A phenylalanine on a helix near the target's C-terminus is the landmark of this site. It sits with a second phenylalanine, a valine and a tyrosine in a greasy strip bordered by lysines and arginines. The target is a teichoic acid biosynthesis protein from Clostridia, possibly just one domain of it, and the binder is an 88-residue minibinder. Every structure and binding outcome here is computed, and nothing has been measured.

Target sequence: MKEKINIFDVEIDGFTAKAAMQAAVQYMQSESINTIEIVTLDMLMQGKDNPAWKENTKAMDMVLPGEKEILEAAEVQDRYLLKDVANKMFLKMFLRYLQKNRKKIFLMVQSEQEMSGLKQAVEKYNRGITVAGHGALDVEGKSEEDVINNINGAEIDCILSVLPSPQQEDFIVRNAALLNARVWLGCGRALEQSFSEKSGDGVRRFFLKKIFRYRVGKQKKEN

Starting binder: DFDVSEADMEWILAVAMGAYARSSASQRAVISRMLDAAIDGRHNRAIDILGDALESGERSDEVSDDDNDFYFASLSAIRNTLLRTRAQ

Folding the sequences together gives this model.
Amino acid sequence: MKEKINIFDVEIDGFTAKAAMQAAVQYMQSESINTIEIVTLDMLMQGKDNPAWKENTKAMDMVLPGEKEILEAAEVQDRYLLKDVANKMFLKMFLRYLQKNRKKIFLMVQSEQEMSGLKQAVEKYNRGITVAGHGALDVEGKSEEDVINNINGAEIDCILSVLPSPQQEDFIVRNAALLNARVWLGCGRALEQSFSEKSGDGVRRFFLKKIFRYRVGKQKKEN
Amino acid sequence: DFDVSEADMEWILAVAMGAYARSSASQRAVISRMLDAAIDGRHNRAIDILGDALESGERSDEVSDDDNDFYFASLSAIRNTLLRTRAQ
């Protein structure tokens, strides 16, 4: 059992990248789908006052910190864990695992406009990775059933989601039992963060980090 | 220390972000130190940091005169908000 982290009443698993990878590889061998969520500051800030999102996130099999600021706000002092999260090590290692083992990936996006750029980025940083399909939820005239059927028909190993929260969590909790894949990895914006060495909005990131720290501190005083 | 309302803290963060965007590296360091103190509940320390910067009046040649003016106006506005709250 790894250290438990609680932010805004959300339980987050304080796994090192190595420990998280061991669990994820076991999930890839399971007959039923297992769900992994990588939480970001944006997800926690939108979700702090959203009980449905909190409940859906609690239903995930593994909930990992996506940014070191989450660990810092929880007063985690483990330097290895802090470094793993700061360097996005789990996500990088897992994508490499998927590529090396020729696993089939299905990309979940909100809109088709996002798809080309996302696929290019995933392939750029993981040359030879197998993107076997994709789905968008904002296509008029298409249902969630259509996306589920496409996943189930393509022998998908991992569904890689960049859907925005709270839609991302709502979709997978409602539909997990209908999906034939092995792993759902809910990344939101964490996936693109893992590819970039620099954010294009350093001032916005500065503000987000400060207000997040303020809100966490405020809740601790109220509890 | 004294209590600062959630609304005032959010306003302080917003004003500080606007100033940060237009400030030099040294001015940004002042804003960051002030925000750290304020977030930690050390509001009198935040007031002191703002007061020291306003008293020194040190301008940066790395940003425009308008950006320097905006920086000092922003610090003054934040300090005034904190002082008003303390007096209550």
């Amino acid at each position: 059992m790894k250290e438990k982290i609680n932010i805004f009443d959300v339980e987050i698993d304080g796994f090192t990248a190595k420990a998280a990878m061991q669990a994820a590889v076991q999930y890839m061998q399971s007959e039923s789908i297992n769900t992994i969520e990588i939480v970001t500051l944006d997800m926690l800030m939108q979700g702090k006052d959203n009980p449905a999102w909190k409940e859906n996130t609690k239903a995930m099999d593994m909930v990992l910190p996506g940014e070191k600021e989450i660990l810092e706000a929880a007063e985690v002092q483990d330097r290895y864990l802090l470094k793993d999260v700061a360097n996005k090590m789990f996500l990088k290692m897992f994508l490499r695992y998927l590529q090396k083992n020729r696993k089939k990936i299905f990309l979940m996006v909100q809109s088709e406009q996002e798809m080309s750029g996302l696929k290019q980025a995933v392939e750029k940083y993981n040359r030879g990775i197998t993107v076997a399909g994709h789905g968008a939820l904002d296509v008029e005239g298409k249902s969630e059933e259509d996306v589920i059927n496409n996943i189930n028909g393509a022998e998908i190993d991992c569904i890689l989601s960049v859907l925005p929260s709270p839609q991302q969590e709502d979709f997978i909790v409602r539909n997990a039992a209908l999906l034939n894949a092995r792993v759902w990895l809910g990344c939101g914006r964490a996936l693109e963060q893992s590819f970039s060495e620099k954010s294009g909005d350093g001032v916005r990131r500065f503000f987000l980090k400060k207000i997040f720290r303020y809100r966490v501190g405020k809740q601790k005083k109220e509890n | 220390d004294f209590d600062v309302s959630e609304a005032d803290m959010e306003w302080i963060l917003a004003v500080a972000m606007g100033a940060y965007a237009r400030s030099s590296a040294s001015q940004r360091a002042v804003i960051s130190r002030m925000l750290d103190a304020a977030i930690d509940g050390r509001h009198n320390r935040a007031i002191d940091i703002l007061g020291d910067a306003l008293e020194s009046g040190e301008r940066s040649d790395e940003v425009s005169d308008d950006d320097n003016d905006f920086y000092f106006a922003s610090l003054s506005a934040i300090r005034n908000t904190l002082l008003r709250t303390r007096a209550q």

That landmark is target Phe207, and the binder meets the surface around it with helices 1 and 2. All mutations are in the binder, and each is made on the best design so far, which I call the parent.

## p.Glu10Ala

Binder Glu10, on helix 1, forms a salt bridge with target Arg215. Next to the parent, the p.Glu10Ala mutant is predicted to bind about equally well, so the parent stays.

Ala10 has no lasting contact with the target. Elsewhere, binder Ala16 and Tyr20 pick up target Phe207, binder Leu35 leaves target Phe206, and binder Glu6 comes near the like-charged target Glu222. The bridge seems dispensable, perhaps because exposed charges are nearly as well satisfied by water.

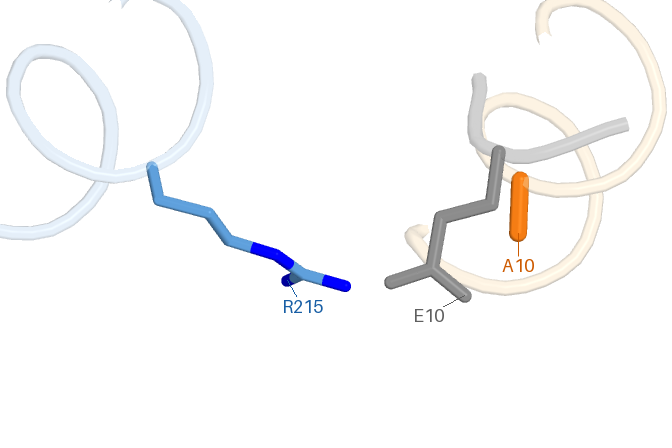
Binder p.Glu10Ala beside target Arg215, with the old side chain gray, the new one orange and target residues blue. Throughout, dashed lines are the polar contacts of just the one model drawn; some don't hold up in repeat predictions, and the text doesn't count them.

## p.Gly18Pro

Binder Gly18 lies in helix 1 and makes no steady contact with the target. The mutation p.Gly18Pro gives a predicted gain in affinity, and this mutant becomes the parent.

Pro18 doesn't engage the target either, but binder Ala16 and Tyr20 now reach target Phe207, and binder Leu35 moves from target Phe206 to Phe207. Proline restricts the backbone and may adjust how the helix sits. Similar shifts appear with p.Glu10Ala without any benefit, though, so the contacts don't fully explain the gain.

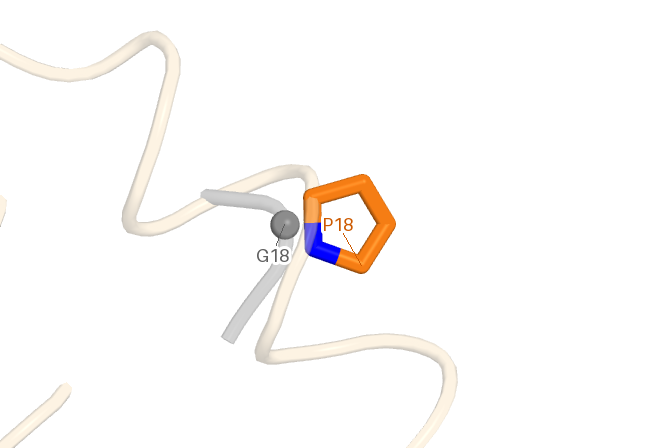
Binder p.Gly18Pro, with no target residue close enough to draw.

## p.Leu35Ala

Binder Leu35, on helix 2, rests against target Phe207. The binder with p.Leu35Ala is predicted to underperform the parent by a wide margin.

Ala35 still touches Phe207, and binder Ser32 gains a hydrogen bond to target Lys210. However, binder Leu13 loses Phe207, and binder Asp36 loses its backbone hydrogen bond to target Arg213. A methyl group probably leaves a gap where leucine fills the space beside the ring, loosening both helices.

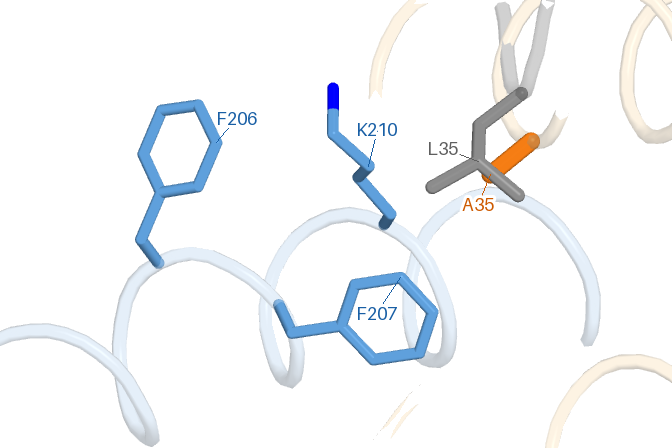
Binder p.Leu35Ala with target Phe206, Phe207 and Lys210.

## p.Ile39Tyr

Binder Ile39, on helix 2, nestles among target Lys210, Arg213 and Tyr214. When p.Ile39Tyr is introduced into the parent, predicted binding declines sharply.

The mutant has no reliable bound arrangement, so there are no new contacts to read. The long stems of lysine and arginine can form a nonpolar cradle with an aromatic ring, and my inference is that this one suits compact isoleucine but cannot take a tyrosine.

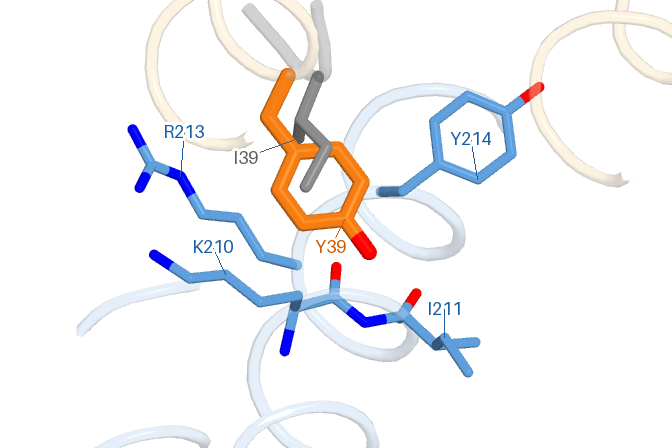
Binder p.Ile39Tyr with target Lys210, Ile211, Arg213 and Tyr214.

## p.Tyr20Leu

Binder Tyr20, on helix 1, spans target Val203, Phe206 and Phe207. Compared with the parent, the p.Tyr20Leu mutant is expected to bind far worse.

Leu20 keeps both phenylalanines but misses Val203. Binder Ala21 also loses Val203, and binder Ala16 and Leu35 lose Phe207, although binder Leu13 gains target Tyr214. Being hydrophobic is apparently not enough here: the broad ring likely covers this end of the strip in a way leucine cannot.

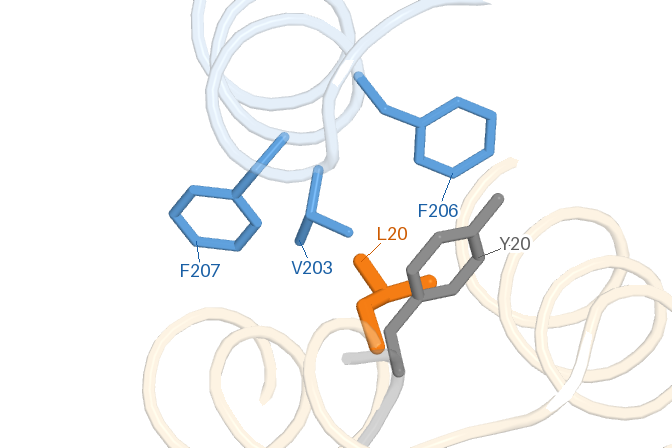
Binder p.Tyr20Leu with target Val203, Phe206 and Phe207.

## p.Glu10Lys

This mutation reverses the charge on binder Glu10, the salt-bridge partner of target Arg215. For p.Glu10Lys, predicted affinity is roughly at parity with the parent, which is retained.

Lys10 puts a positive charge near Arg215, with no evident penalty. Both side chains are flexible, and water may screen the repulsion. Together with the alanine result, this suggests that charge at position 10 matters little.

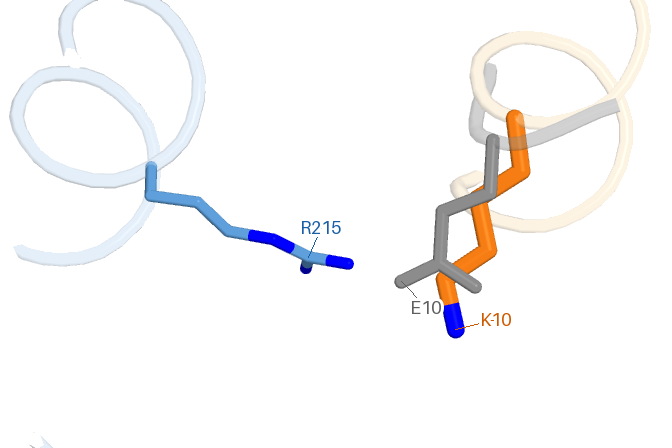
Binder p.Glu10Lys beside target Arg215.

## p.Ala21Leu

Binder Ala21, on helix 1, touches target Val203. The binder carrying p.Ala21Leu falls short of the parent in predicted binding.

Leu21 touches the same valine and finds no new partner. The contacts don't show why it is worse, but the helices may approach too closely here for the extra bulk to fit comfortably.

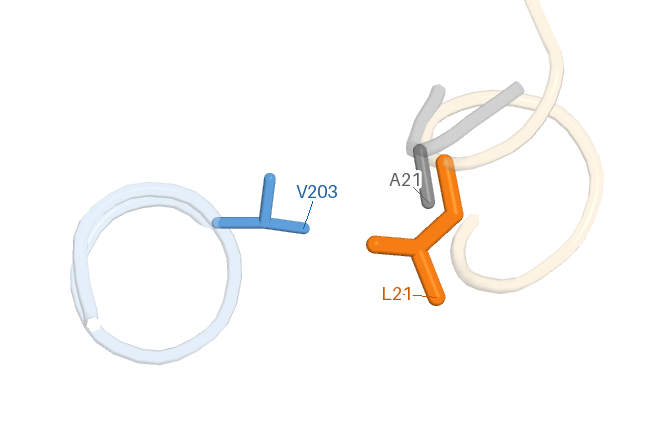
Binder p.Ala21Leu beside target Val203.

## p.Ile39Asp

Here an acid replaces binder Ile39, which lies against target Lys210, Arg213 and Tyr214. With p.Ile39Asp in the parent, modelled binding drops steeply.

The prediction doesn't settle on a trustworthy complex. Aspartate looks like a natural partner for lysine and arginine, but this position probably faces their hydrocarbon stems more than their charged tips. A short carboxylate would then give up its water and get little in return.

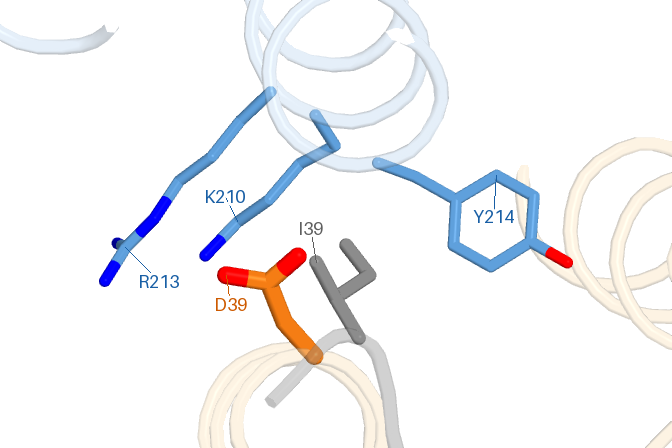
Binder p.Ile39Asp with target Lys210, Arg213 and Tyr214.

## p.Met17Leu

In the parent, binder Met17 on helix 1 contacts target Val203 and Phe207. Set against that design, the p.Met17Leu mutant is predicted to bind worse.

Leu17 holds Phe207 but loses Val203, and binder Leu13 slips off target Ile211. Methionine's longer, unbranched chain can probably bend to cover both partners, while leucine lacks the reach.

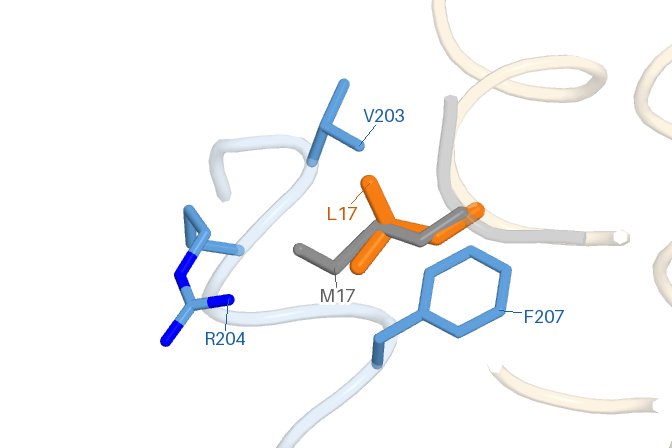
Binder p.Met17Leu with target Val203, Arg204 and Phe207.

## p.Ser32Val

Binder Ser32, on helix 2, sits against target Phe206. The mutation p.Ser32Val brings a predicted loss of affinity.

Val32 keeps that contact, but binder Leu13 loses target Phe207, and the backbone hydrogen bond between binder Asp36 and target Arg213 disappears. Valine branches right next to the backbone and is less comfortable in a helix, so it may nudge the binder out of position.

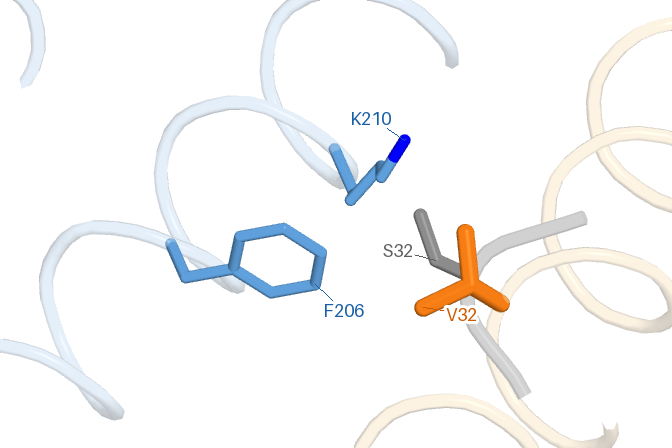
Binder p.Ser32Val with target Phe206 and Lys210.

## p.Ile39Met

This mutation swaps one nonpolar side chain for another at binder Ile39, between target Lys210, Arg213 and Tyr214. The binder with p.Ile39Met is computed to trail the parent by a long way.

Met39 retains Lys210 and Tyr214 but loses Arg213, and binder Asp36 loses its backbone hydrogen bond to that arginine too. The cradle seems to need isoleucine's branched shape as well as its hydrophobicity. Compare position 17, where methionine is the preferred residue: the choice depends on the space being filled.

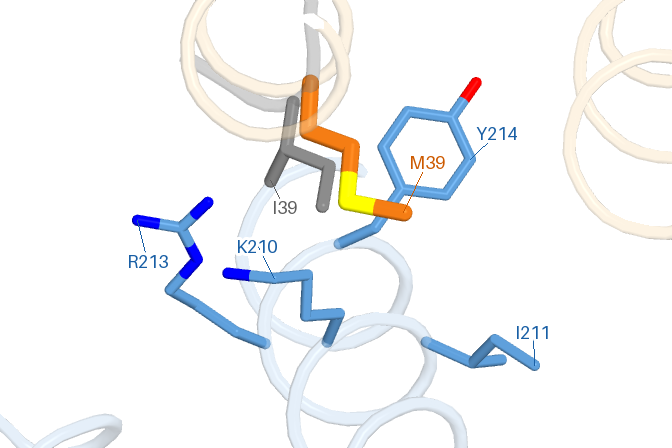
Binder p.Ile39Met with target Lys210, Ile211, Arg213 and Tyr214.

## p.Ile39Lys

Now a base takes the place of binder Ile39 among target Lys210, Arg213 and Tyr214. When p.Ile39Lys goes into the parent, predicted binding falls heavily.

No dependable binding geometry emerges. Lysine lacks the branch and would bring a positive charge between two others. Repulsion may contribute, but since aspartate also fares badly, losing the snug nonpolar fit is the likelier shared cause.

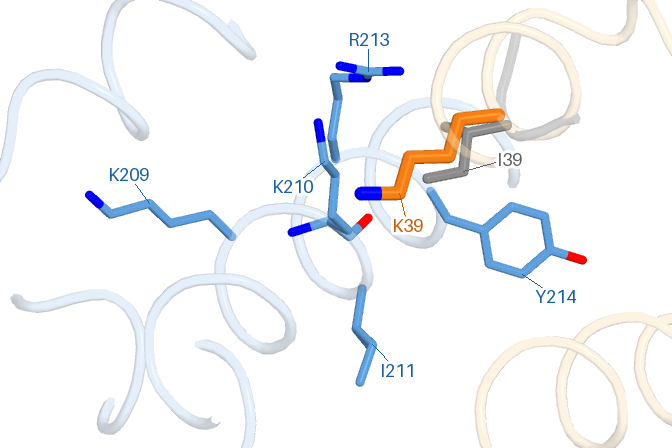
Binder p.Ile39Lys, laid onto the parent's pose, with target Lys209, Lys210, Ile211, Arg213 and Tyr214.

## p.Ile39Gln

Glutamine offers a neutral, polar replacement for binder Ile39 and its contacts with target Lys210, Arg213 and Tyr214. Beside the parent, the p.Ile39Gln mutant is predicted to bind much more weakly.

Again the binder cannot be placed with confidence. Avoiding a charge doesn't rescue the position, which supports the idea that it needs a nonpolar side chain of a particular shape.

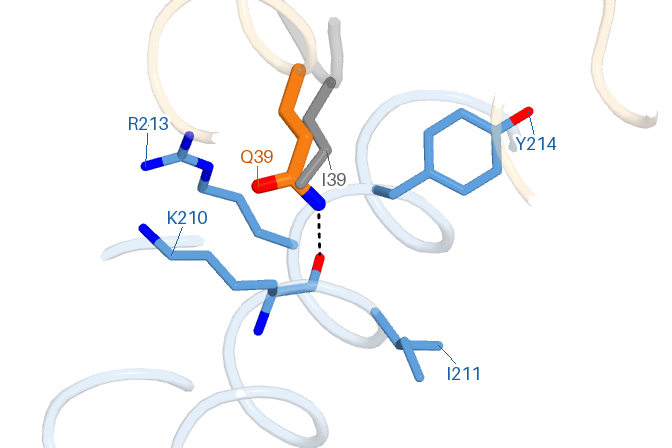
Binder p.Ile39Gln with target Lys210, Ile211, Arg213 and Tyr214.

## p.Glu10Gln

Binder Glu10 pairs with target Arg215, and this mutation removes its charge while keeping its size. With p.Glu10Gln, predicted affinity is about level, and the parent is unchanged.

Gln10 leans against Arg215 without forming a salt bridge. Acidic, basic, neutral and small side chains all perform similarly here, so this pairing probably contributes little.

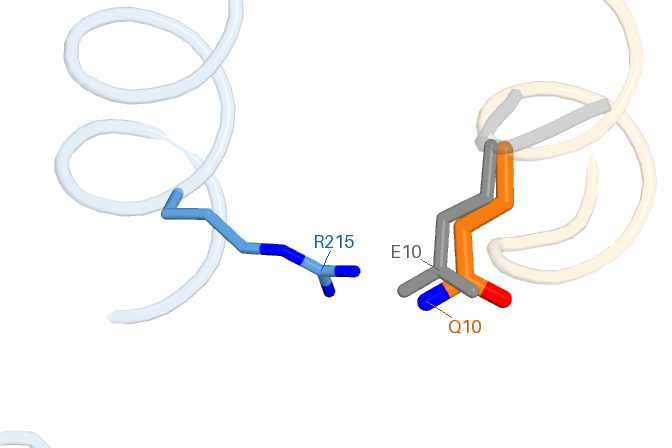
Binder p.Glu10Gln beside target Arg215.

## p.Pro18Arg

Binder Pro18, carried forward in helix 1, has no persistent target contact. The binder with p.Pro18Arg is expected to underperform the parent.

Arg18 finds no steady partner either. Binder Leu35 regains target Phe206, while binder Leu13 loses target Ile211. Since proline does better than both glycine and arginine without engaging the target, an indirect effect through the backbone is plausible, though unproven.

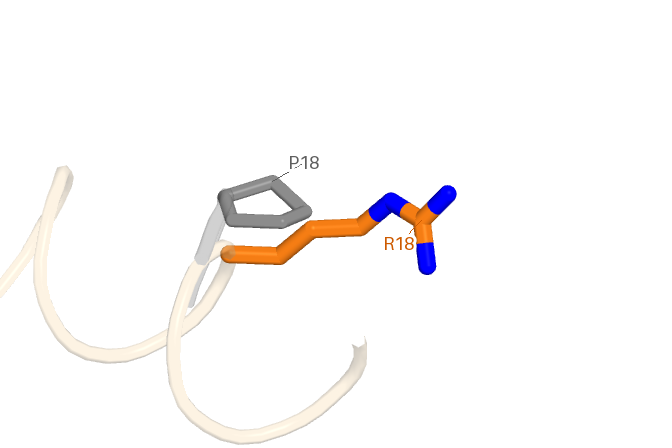
Binder p.Pro18Arg, with no target residue near enough to be shown.

## p.Leu13Phe

Binder Leu13, on helix 1, contacts target Phe207 and Ile211. When p.Leu13Phe is introduced into the parent, predicted binding improves, and the mutation is kept.

Phe13 holds both partners and extends to target Lys210 and Tyr214. The ring likely fills room that leucine leaves empty between the two target aromatics. Binder Ile39 also touches Lys210 and Tyr214, so both binder helices now close on the same patch.

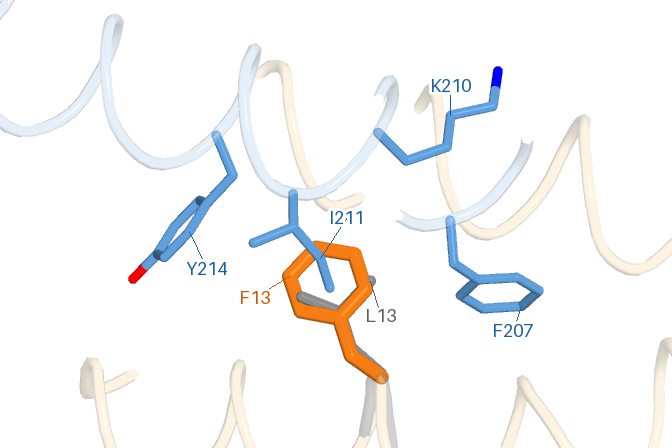
Binder p.Leu13Phe with target Phe207, Lys210, Ile211 and Tyr214.

## What the predictions favor

The best design overall is p.Leu13Phe/p.Gly18Pro. It is predicted to bind far better than the starting binder, with a confidently modelled interface.

Final binder: DFDVSEADMEWIFAVAMPAYARSSASQRAVISRMLDAAIDGRHNRAIDILGDALESGERSDEVSDDDNDFYFASLSAIRNTLLRTRAQ

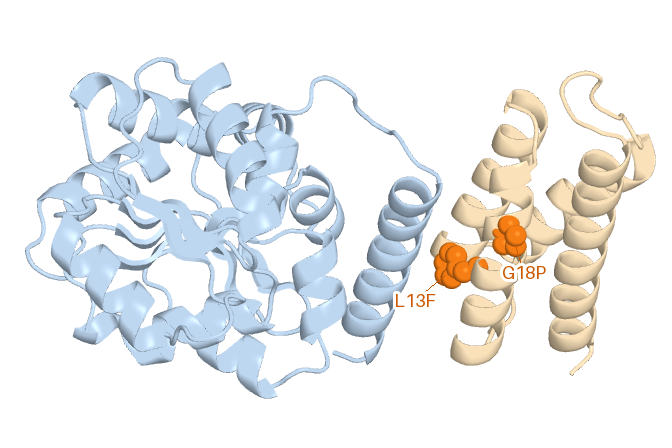
The final complex, with the target pale blue, the binder pale orange and the side chains that differ from the start as orange spheres.

The predictions favor close nonpolar coverage of the target helix from Val203 to Tyr214, centred on Phe207. On binder helix 1, that means an aromatic ring at 13, a long, flexible methionine at 17 and a broad tyrosine at 20. On helix 2, it means leucine's bulk at 35 and isoleucine at 39, where every replacement tried is predicted to be far worse. Small residues are preferred at binder positions 21 and 32, and proline at 18 appears to help indirectly.

Around that core, binder Asp36 forms salt bridges with target Lys210 and Arg213, binder Asp40 with Arg213, and binder Glu6 with Arg215. These acids suit the basic border, but none is tested by mutation, and the tolerance of binder position 10 shows that a modelled salt bridge need not add predicted affinity.

The changes to avoid are shrinking binder residues 20 or 35, shortening 17, enlarging 21 or 32, and putting a charged, polar, aromatic or unbranched side chain at 39. The predictions favor matching this site's shape first and its charge second.